A minibinder for a LytR/AlgR family response regulator

The site on this target, a LytR/AlgR family response regulator transcription factor from Paraglaciecola, posed a problem of mixed chemistry. A cluster of carboxylates lay beside a partly nonpolar helix face and a loop bearing lysine, proline and phenylalanine, so a binder had to accommodate charged and greasy surfaces close together. Binding was never measured, and every structure and outcome here came from computational prediction.

Target sequence: MFNVLIVDDEQLARETIKYLLAQCTGVDKVYEADNGKSALQLANQYQPQIVLLDIEMPIINGITVAEQLPEETSIVFITAFNQFKDKMSARKYSDYLLKPFKDQEFYQCFEKACAIQRTLSQH

Starting binder, 68 residues: MITIEQVIRYVRRYYGPDDPGAQALIEFLRQRLDSDPEEALREFLREHPQFPPPESLLAALVRQRRRQ

Predicted structure:
């Protein structure tokens, strides 16, 4: 079971992701942040294994937040723009979802992140 | 606590500026700014069955309504 942090400045976006996570297995606790500063505080305090991160947040963009997360954290970047893919590829445990995405694409990305985290916890 | 304006903002960011179905939904919602968002979305879908919003959007509006 893994802790998940959702980072997105839009309440409705976070609610849609919570609905999708409720359909997944392996989720323990879900934390929410509406800005990058709060995201880093919650990540430090609760050490989520998986972070679902909007890179278009107005105050602190998601790339800046991702650079400050532990290397072992799995990050799924959620974006409307595919031009950020190269900037996001430097992290070992990262993936991205291009909006609009089908629910099945979310489930596949999330299960991939869970599989990685199971392997890390075994070692 | 979710408003029609919040749904408009979500749809615009989620689909981007050029999606014709999203633009039709946004125009529909602008005429209903005081309406309940779940009811307005369901009304739009009855008249536009070919526009399939993500299931998660409708579900999120249902969940938000219960928390009021």
């Amino acid at each position: 079971m893994f802790n998940v942090l959702i980072v997105d400045d839009e309440q409705l976006a976070r609610e849609t992701i919570k609905y999708l996570l409720a359909q997944c297995t392996g989720v323990d606790k879900v934390y929410e942040a509406d800005n990058g500063k709060s995201a880093l505080q919650l990540a430090n305090q609760y050490q989520p294994q998986i972070v679902l991160l909007d890179i278009e947040m107005p105050i602190i963009n998601g790339i800046t937040v991702a650079e400050q997360l532990p290397e072992e954290t799995s990050i799924v970047f959620i974006t409307a723009f595919n031009q950020f893919k190269d900037k996001m590829s430097a992290r070992k445990y990262s993936d991205y979802l291009l909006k609009p995405f089908k629910d099945q694409e979310f489930y596949q990305c999330f299960e991939k992140a869970c599989a990685i985290q199971r392997t890390l916890s075994q070692h | 606590m979710i408003t029609i304006e919040q749904v408009i903002r979500y749809v615009r960011r989620y689909y981007g500026p050029d999606d014709p179905g999203a633009q039709a939904l946004i125009e529909f919602l602008r005429q209903r700014l005081d309406s309940d968002p779940e009811e307005a979305l369901r009304e739009f879908l009855r008249e536009h069955p070919q526009f399939p919003p993500p299931e998660s959007l409708l579900a999120a509006l249902v969940r938000q309504r219960r928390r009021q």

The binder met the site mainly through its first and fourth helices. Each candidate was built on the best design so far, called the baseline, and compared with it.

Our calculations indicated that Tyr14→Leu, in the binder's first helix, disfavored complex formation. Tyrosine had rested against the target's Lys99, Pro100 and Phe101 and hydrogen-bonded to the Phe101 backbone. Leucine kept the first two contacts but lost Phe101, suggesting that it was too short to span this loop.

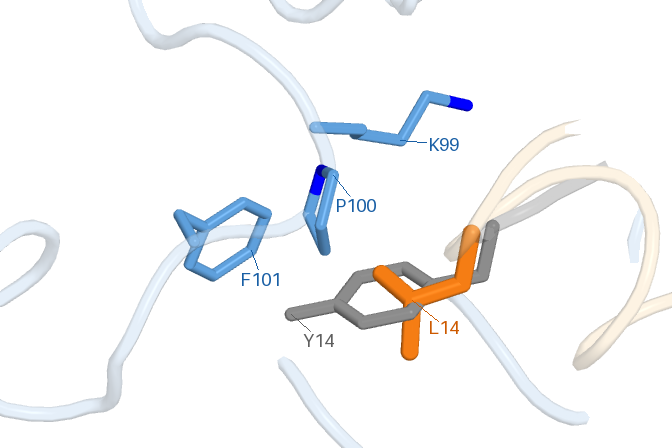
Binder swap Tyr14→Leu near target Lys99, Pro100 and Phe101, with the old side chain gray, the new one orange and target residues blue. Dashes in these pictures mark polar contacts in a single prediction; some don't hold up in repeat predictions, and the text doesn't count them.

Arg63→Lys, in the fourth helix, was classed as reducing predicted affinity. Arginine had only grazed the target's Lys18 and Tyr19, and lysine grazed Glu15 instead. Those faint contacts explained little, although the cost may have been indirect: binder Tyr14 shifted, gaining target Asp8 and Ala13 but losing Pro100 and its backbone hydrogen bond.

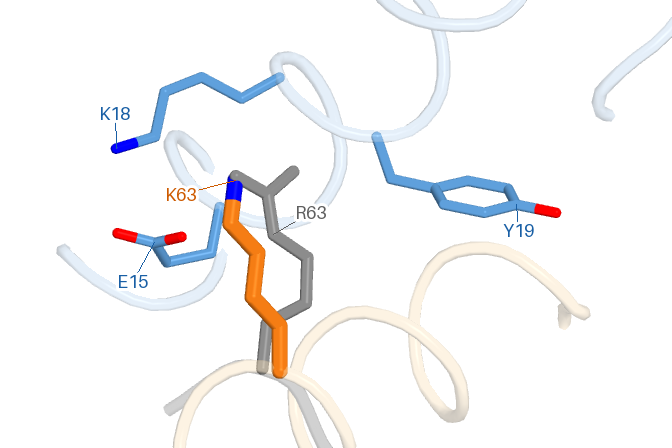
Binder swap Arg63→Lys near target Glu15, Lys18 and Tyr19.

Tyr14→Asp seemed to hurt modelled binding badly, and no reliable complex emerged. The swap replaced the ring lying along the target's Lys99–Phe101 loop with a short carboxylate, probably a poor cover for nonpolar surface even with a lysine nearby.

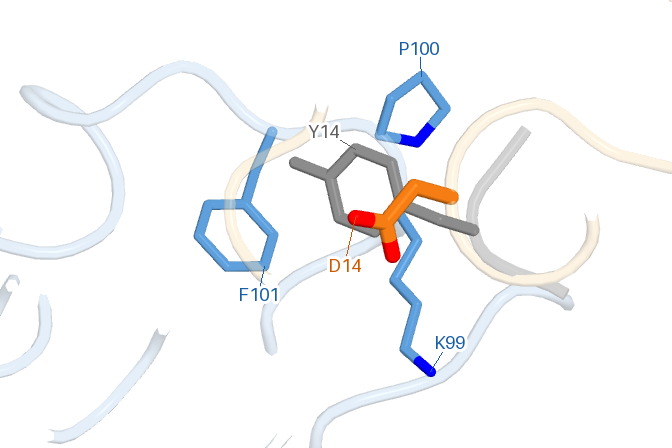
Binder swap Tyr14→Asp, overlaid on the earlier design's pose, near target Lys99, Pro100 and Phe101.

Together, Tyr10→Met and Arg63→Ser strongly disfavored the computed complex, leaving its arrangement uncertain. Tyr10, in the first helix, had covered the target's Leu12, Ala13 and Thr16, whereas Arg63 was peripheral. Losing the ring was a plausible cause, but this candidate could not separate the swaps.

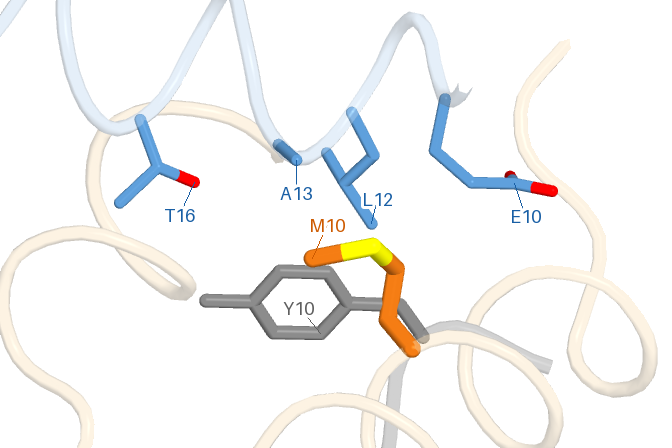
Binder swap Tyr10→Met near target Glu10, Leu12, Ala13 and Thr16.

Val7→Ala, also in the first helix, fell among the large losses in predicted affinity. Valine had leaned on the target's Leu12, and with alanine the binder could not be placed reliably. Removing two methyl groups may have left a gap around that leucine or loosened the binder's own packing.

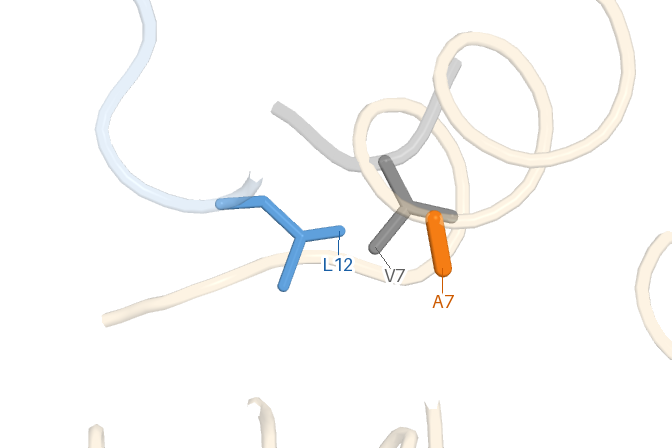
Binder swap Val7→Ala near target Leu12.

Arg13→Gln appeared to weaken binding in the model. From the first helix, arginine had formed salt bridges with the target's Asp8, Asp9, Glu10 and Asp54, despite the like charge of Lys99 nearby. Shorter, neutral glutamine merely brushed Ala80 and Lys99, apparently leaving the acidic cluster without a partner.

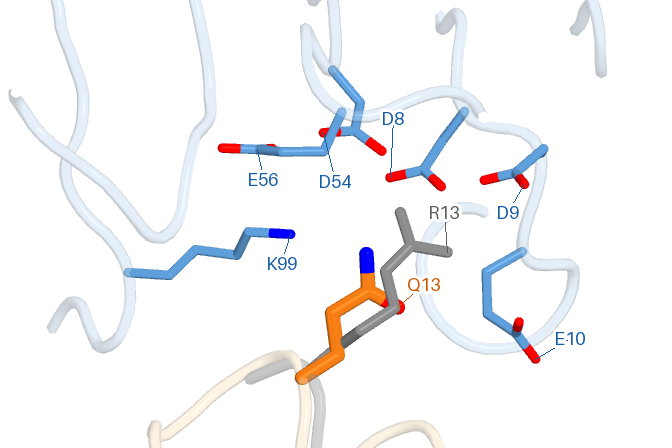
Binder swap Arg13→Gln near target Asp8, Asp9, Glu10, Asp54, Glu56 and Lys99.

The calculations showed Tyr10→Phe favoring complex formation, and it became the baseline. Phenylalanine covered the same target residues, Leu12, Ala13 and Thr16, while binder Arg13 lost its salt bridge to target Asp8. The contacts did not account for the gain, though shedding a hydroxyl could have made the ring cheaper to bury.

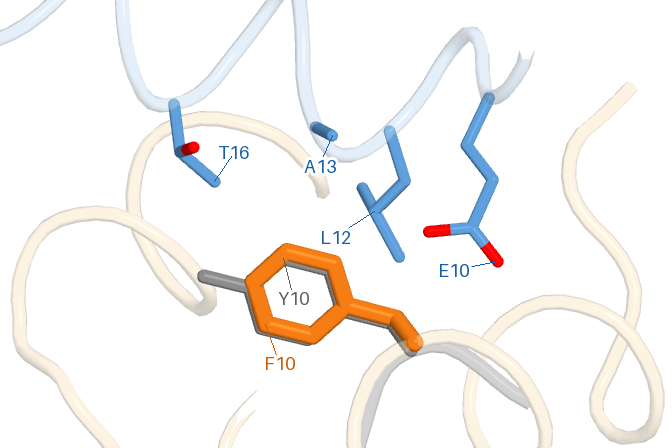
Binder swap Tyr10→Phe near target Glu10, Leu12, Ala13 and Thr16.

The pair Arg13→Phe and Ala59→Asp was predicted to lower affinity sharply and gave no dependable binding arrangement. The first swap removed salt bridges to the target's Asp9, Glu10 and Asp54. The second put a charge where a fourth-helix methyl group had met target Tyr19. Either could have been responsible.

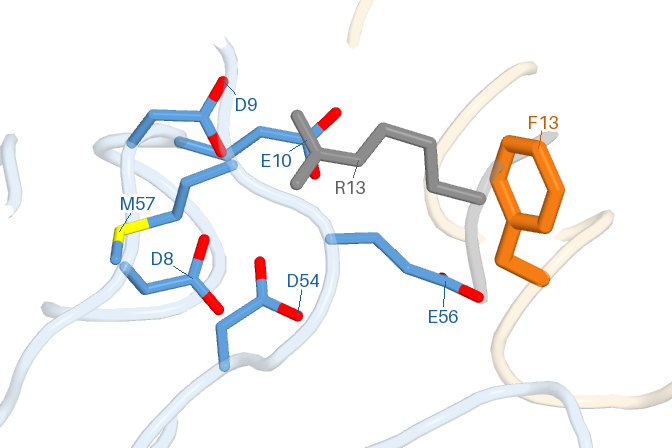
Binder swap Arg13→Phe near target Asp8, Asp9, Glu10, Asp54 and Glu56.

Leu57→Phe with Ala60→Thr, both in the fourth helix, looked very damaging to predicted binding, and the complex became uncertain. Leu57 had touched the target's Leu12, and Ala60 had sat against Glu15 and Thr16. Both replacements were bulkier and may have crowded the facing helices, but neither was tested alone.

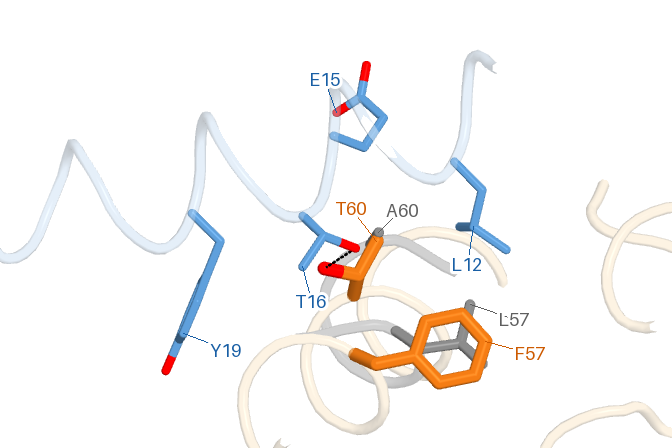
Binder swaps Leu57→Phe and Ala60→Thr near target Leu12, Glu15, Thr16 and Tyr19.

By our calculations, Gln64→Arg, in the loop after the fourth helix, worked against complex formation. In this baseline, glutamine had hydrogen-bonded to the target's Gln11 and Glu15. Arginine made no lasting contact, which suggested that a nearby carboxylate was not enough to hold a long, flexible cation in place.

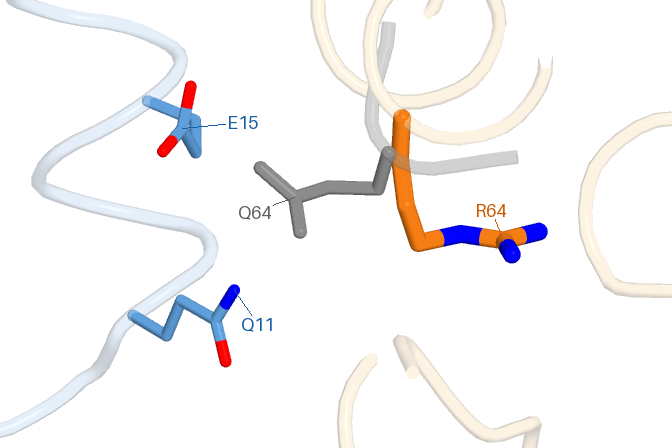
Binder swap Gln64→Arg near target Gln11 and Glu15.

The fourth-helix pair Glu55→Lys and Ala60→Asp was classed as strongly affinity-reducing in the prediction, with no trustworthy complex. Lysine might have relieved the repulsion between binder Glu55 and target Asp103, but aspartate brought a negative charge to a close contact with target Glu15 and Thr16. That seemed the likelier problem, although the effects were not separated.

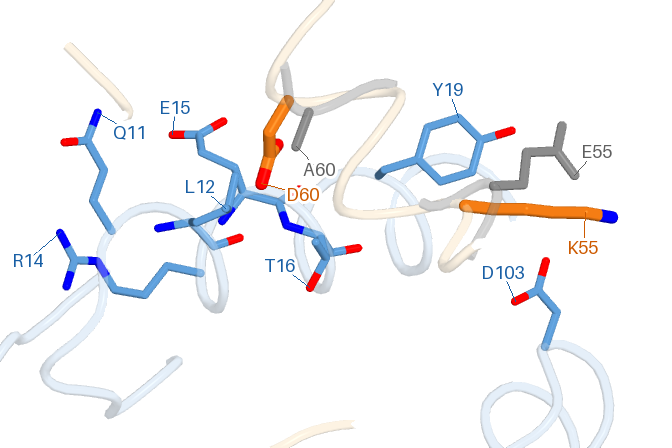
Binder swaps Glu55→Lys and Ala60→Asp, overlaid on the earlier design's pose, near target Glu15, Thr16, Tyr19 and Asp103.

Tyr14→Met seemed to impair modelled binding. Methionine reached the target's Lys99 and Phe101 but gave up Pro100 and the backbone hydrogen bond. Like leucine, it covered only part of the loop, hinting that a broad, flat ring mattered more than hydrophobicity alone.

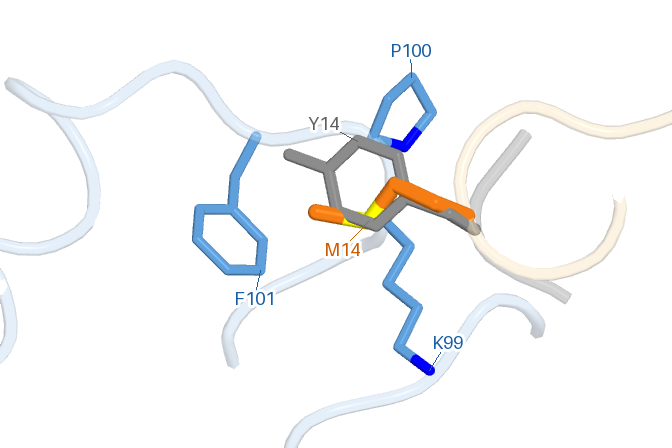
Binder swap Tyr14→Met near target Lys99, Pro100 and Phe101.

Arg13→Gln, now on the Phe10 baseline, heavily disfavored the calculated complex. With the salt bridges to the target's Asp9, Glu10 and Asp54 removed, the binder found no convincing placement. This again pointed to a need for positive charge, though the contacts did not reveal why the penalty was larger this time.

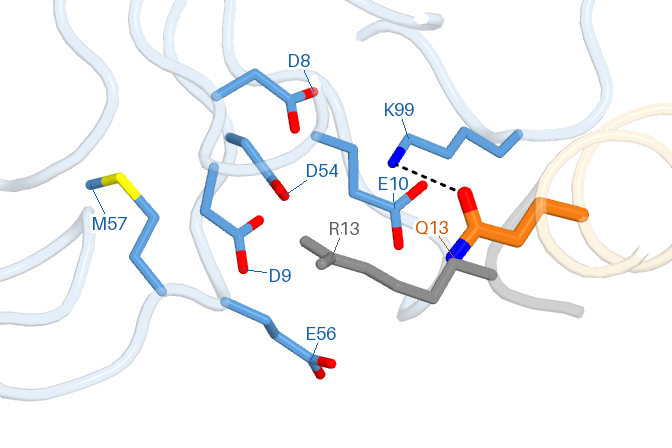
Binder swap Arg13→Gln near target Asp8, Asp9, Glu10, Asp54, Glu56 and Lys99.

Phe10→Trp with Tyr14→Phe enhanced predicted affinity, and both swaps entered the baseline. Tryptophan kept the target's Leu12, Ala13 and Thr16 and added contact with Glu10, including a hydrogen bond involving the backbone. Phe14 still spanned Lys99, Pro100 and Phe101 without tyrosine's hydrogen bond, so that bond appeared dispensable here. This candidate alone could not apportion the credit.

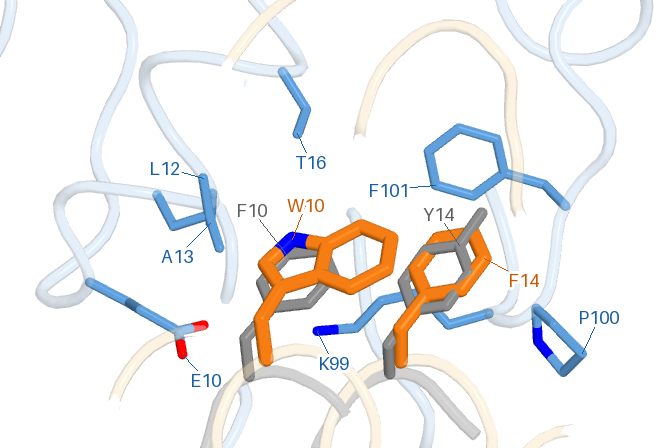
Binder swaps Phe10→Trp and Tyr14→Phe near target Glu10, Leu12, Ala13, Thr16, Lys99, Pro100 and Phe101.

Arg63→Leu seemed to matter little for predicted binding and was not kept. Leucine only skimmed the target's Tyr19, where arginine had skimmed both Lys18 and Tyr19. Positive charge was apparently unnecessary at this edge, consistent with the earlier lysine penalty having been indirect.

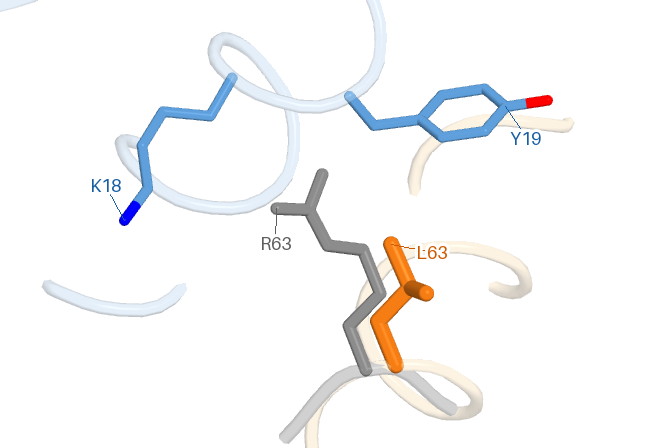
Binder swap Arg63→Leu near target Lys18 and Tyr19.

The calculations indicated that Phe14→Ser greatly disfavored complex formation. Where the ring had covered the target's Lys99, Pro100 and Phe101, serine made only glancing contact with the first two. A small polar side chain presumably left most of that surface bare.

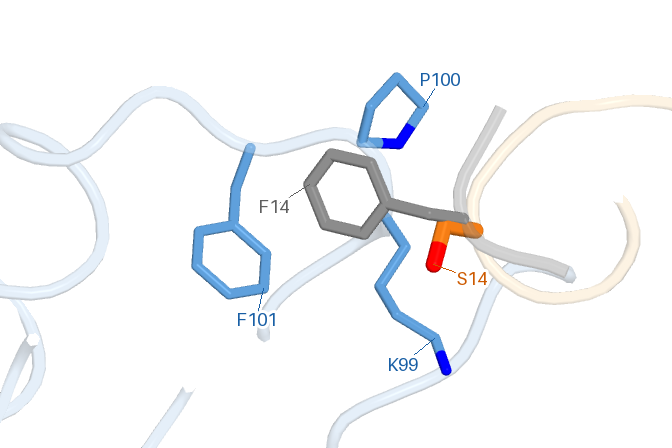
Binder swap Phe14→Ser near target Lys99, Pro100 and Phe101.

Trp10→Phe was classed as lowering computed affinity. Phenylalanine retained the target's Leu12, Ala13 and Thr16 but lost the contact and hydrogen bond with Glu10. Because binder Phe14 stayed in place, this candidate isolated a benefit from tryptophan, probably owed to its larger ring system.

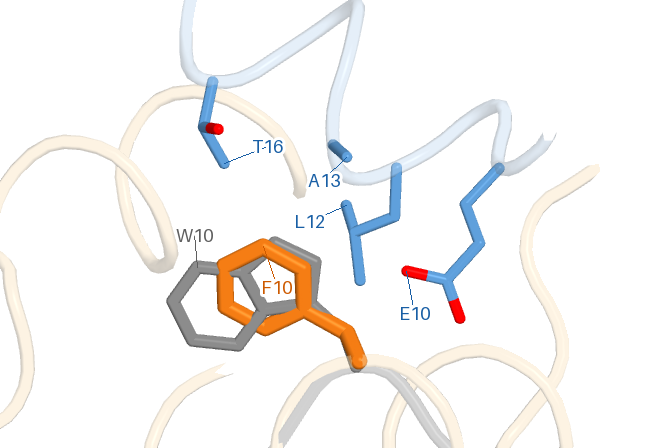
Binder swap Trp10→Phe near target Glu10, Leu12, Ala13 and Thr16.

Arg13→Val with Leu61→Ser appeared to harm modelled binding severely, and no credible complex formed. Valine could not replace arginine's salt bridges, here to the target's Asp8, Asp9 and Glu10, while serine removed a light fourth-helix contact with target Leu12. The glutamine results made losing arginine a likely cause, without clearing the serine.

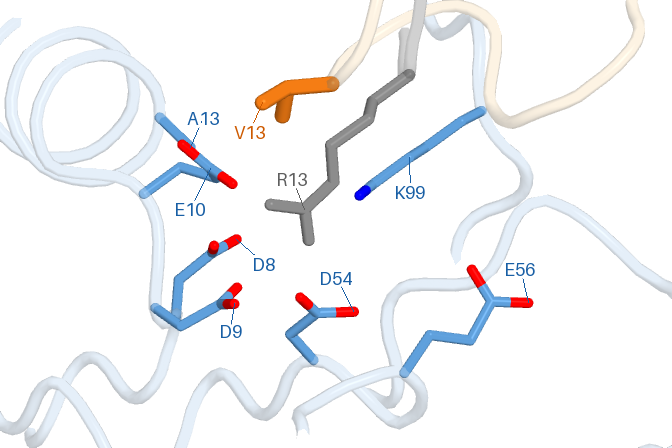
Binder swap Arg13→Val near target Asp8, Asp9, Glu10, Asp54, Glu56 and Lys99.

Our calculations found that Pro52→Glu, in the loop before the fourth helix, favored complex formation, and it was kept. Neither residue made steady contact with the target, so the contacts offered no explanation. A change in the loop's flexibility was one possibility.

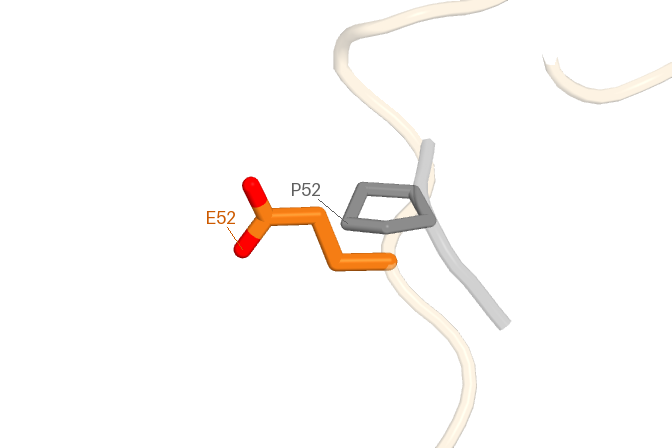
Binder swap Pro52→Glu, with no target residue close enough to be drawn.

That candidate was the best overall. It differed from the start by Tyr10→Trp, Tyr14→Phe and Pro52→Glu, and was predicted to bind far better, with a confidently modelled interface.

Final binder: MITIEQVIRWVRRFYGPDDPGAQALIEFLRQRLDSDPEEALREFLREHPQFEPPESLLAALVRQRRRQ

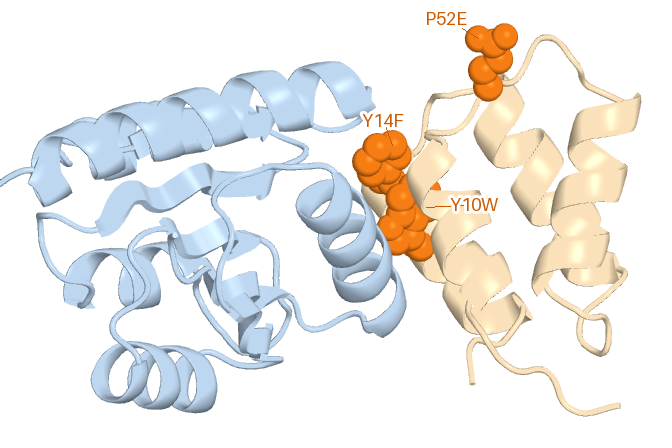
The final complex, with the target pale blue, the binder pale orange and side chains that differ from the start shown as orange spheres.

The predictions favored a binder whose first helix carried the interface through four positions. Val7 supplied a branched nonpolar contact with target Leu12. Position 10 did best with tryptophan over target Leu12, Ala13 and Thr16, although its hydrogen bond to Glu10 did not persist in the final model. Arg13 supplied a long, positive side chain for target Asp9, Glu10 and Asp54, with binder Arg9 also pairing with the first two. Position 14 called for an aromatic ring, phenylalanine or tyrosine, across target Lys99, Pro100 and Phe101.

On the fourth helix, the models favored keeping leucines at 57 and 61 against target Leu12 and small residues at 56, 59 and 60 against the surface from Glu15 to Leu20, though position 56 was never varied and the others changed only in paired swaps. Away from the core, they preferred glutamine to arginine at 64 and glutamate to proline at 52. They argued against shrinking Val7, neutralizing Arg13 or removing the ring at 14, and, more tentatively, against adding bulk or negative charge where the fourth helix lay closest to the target.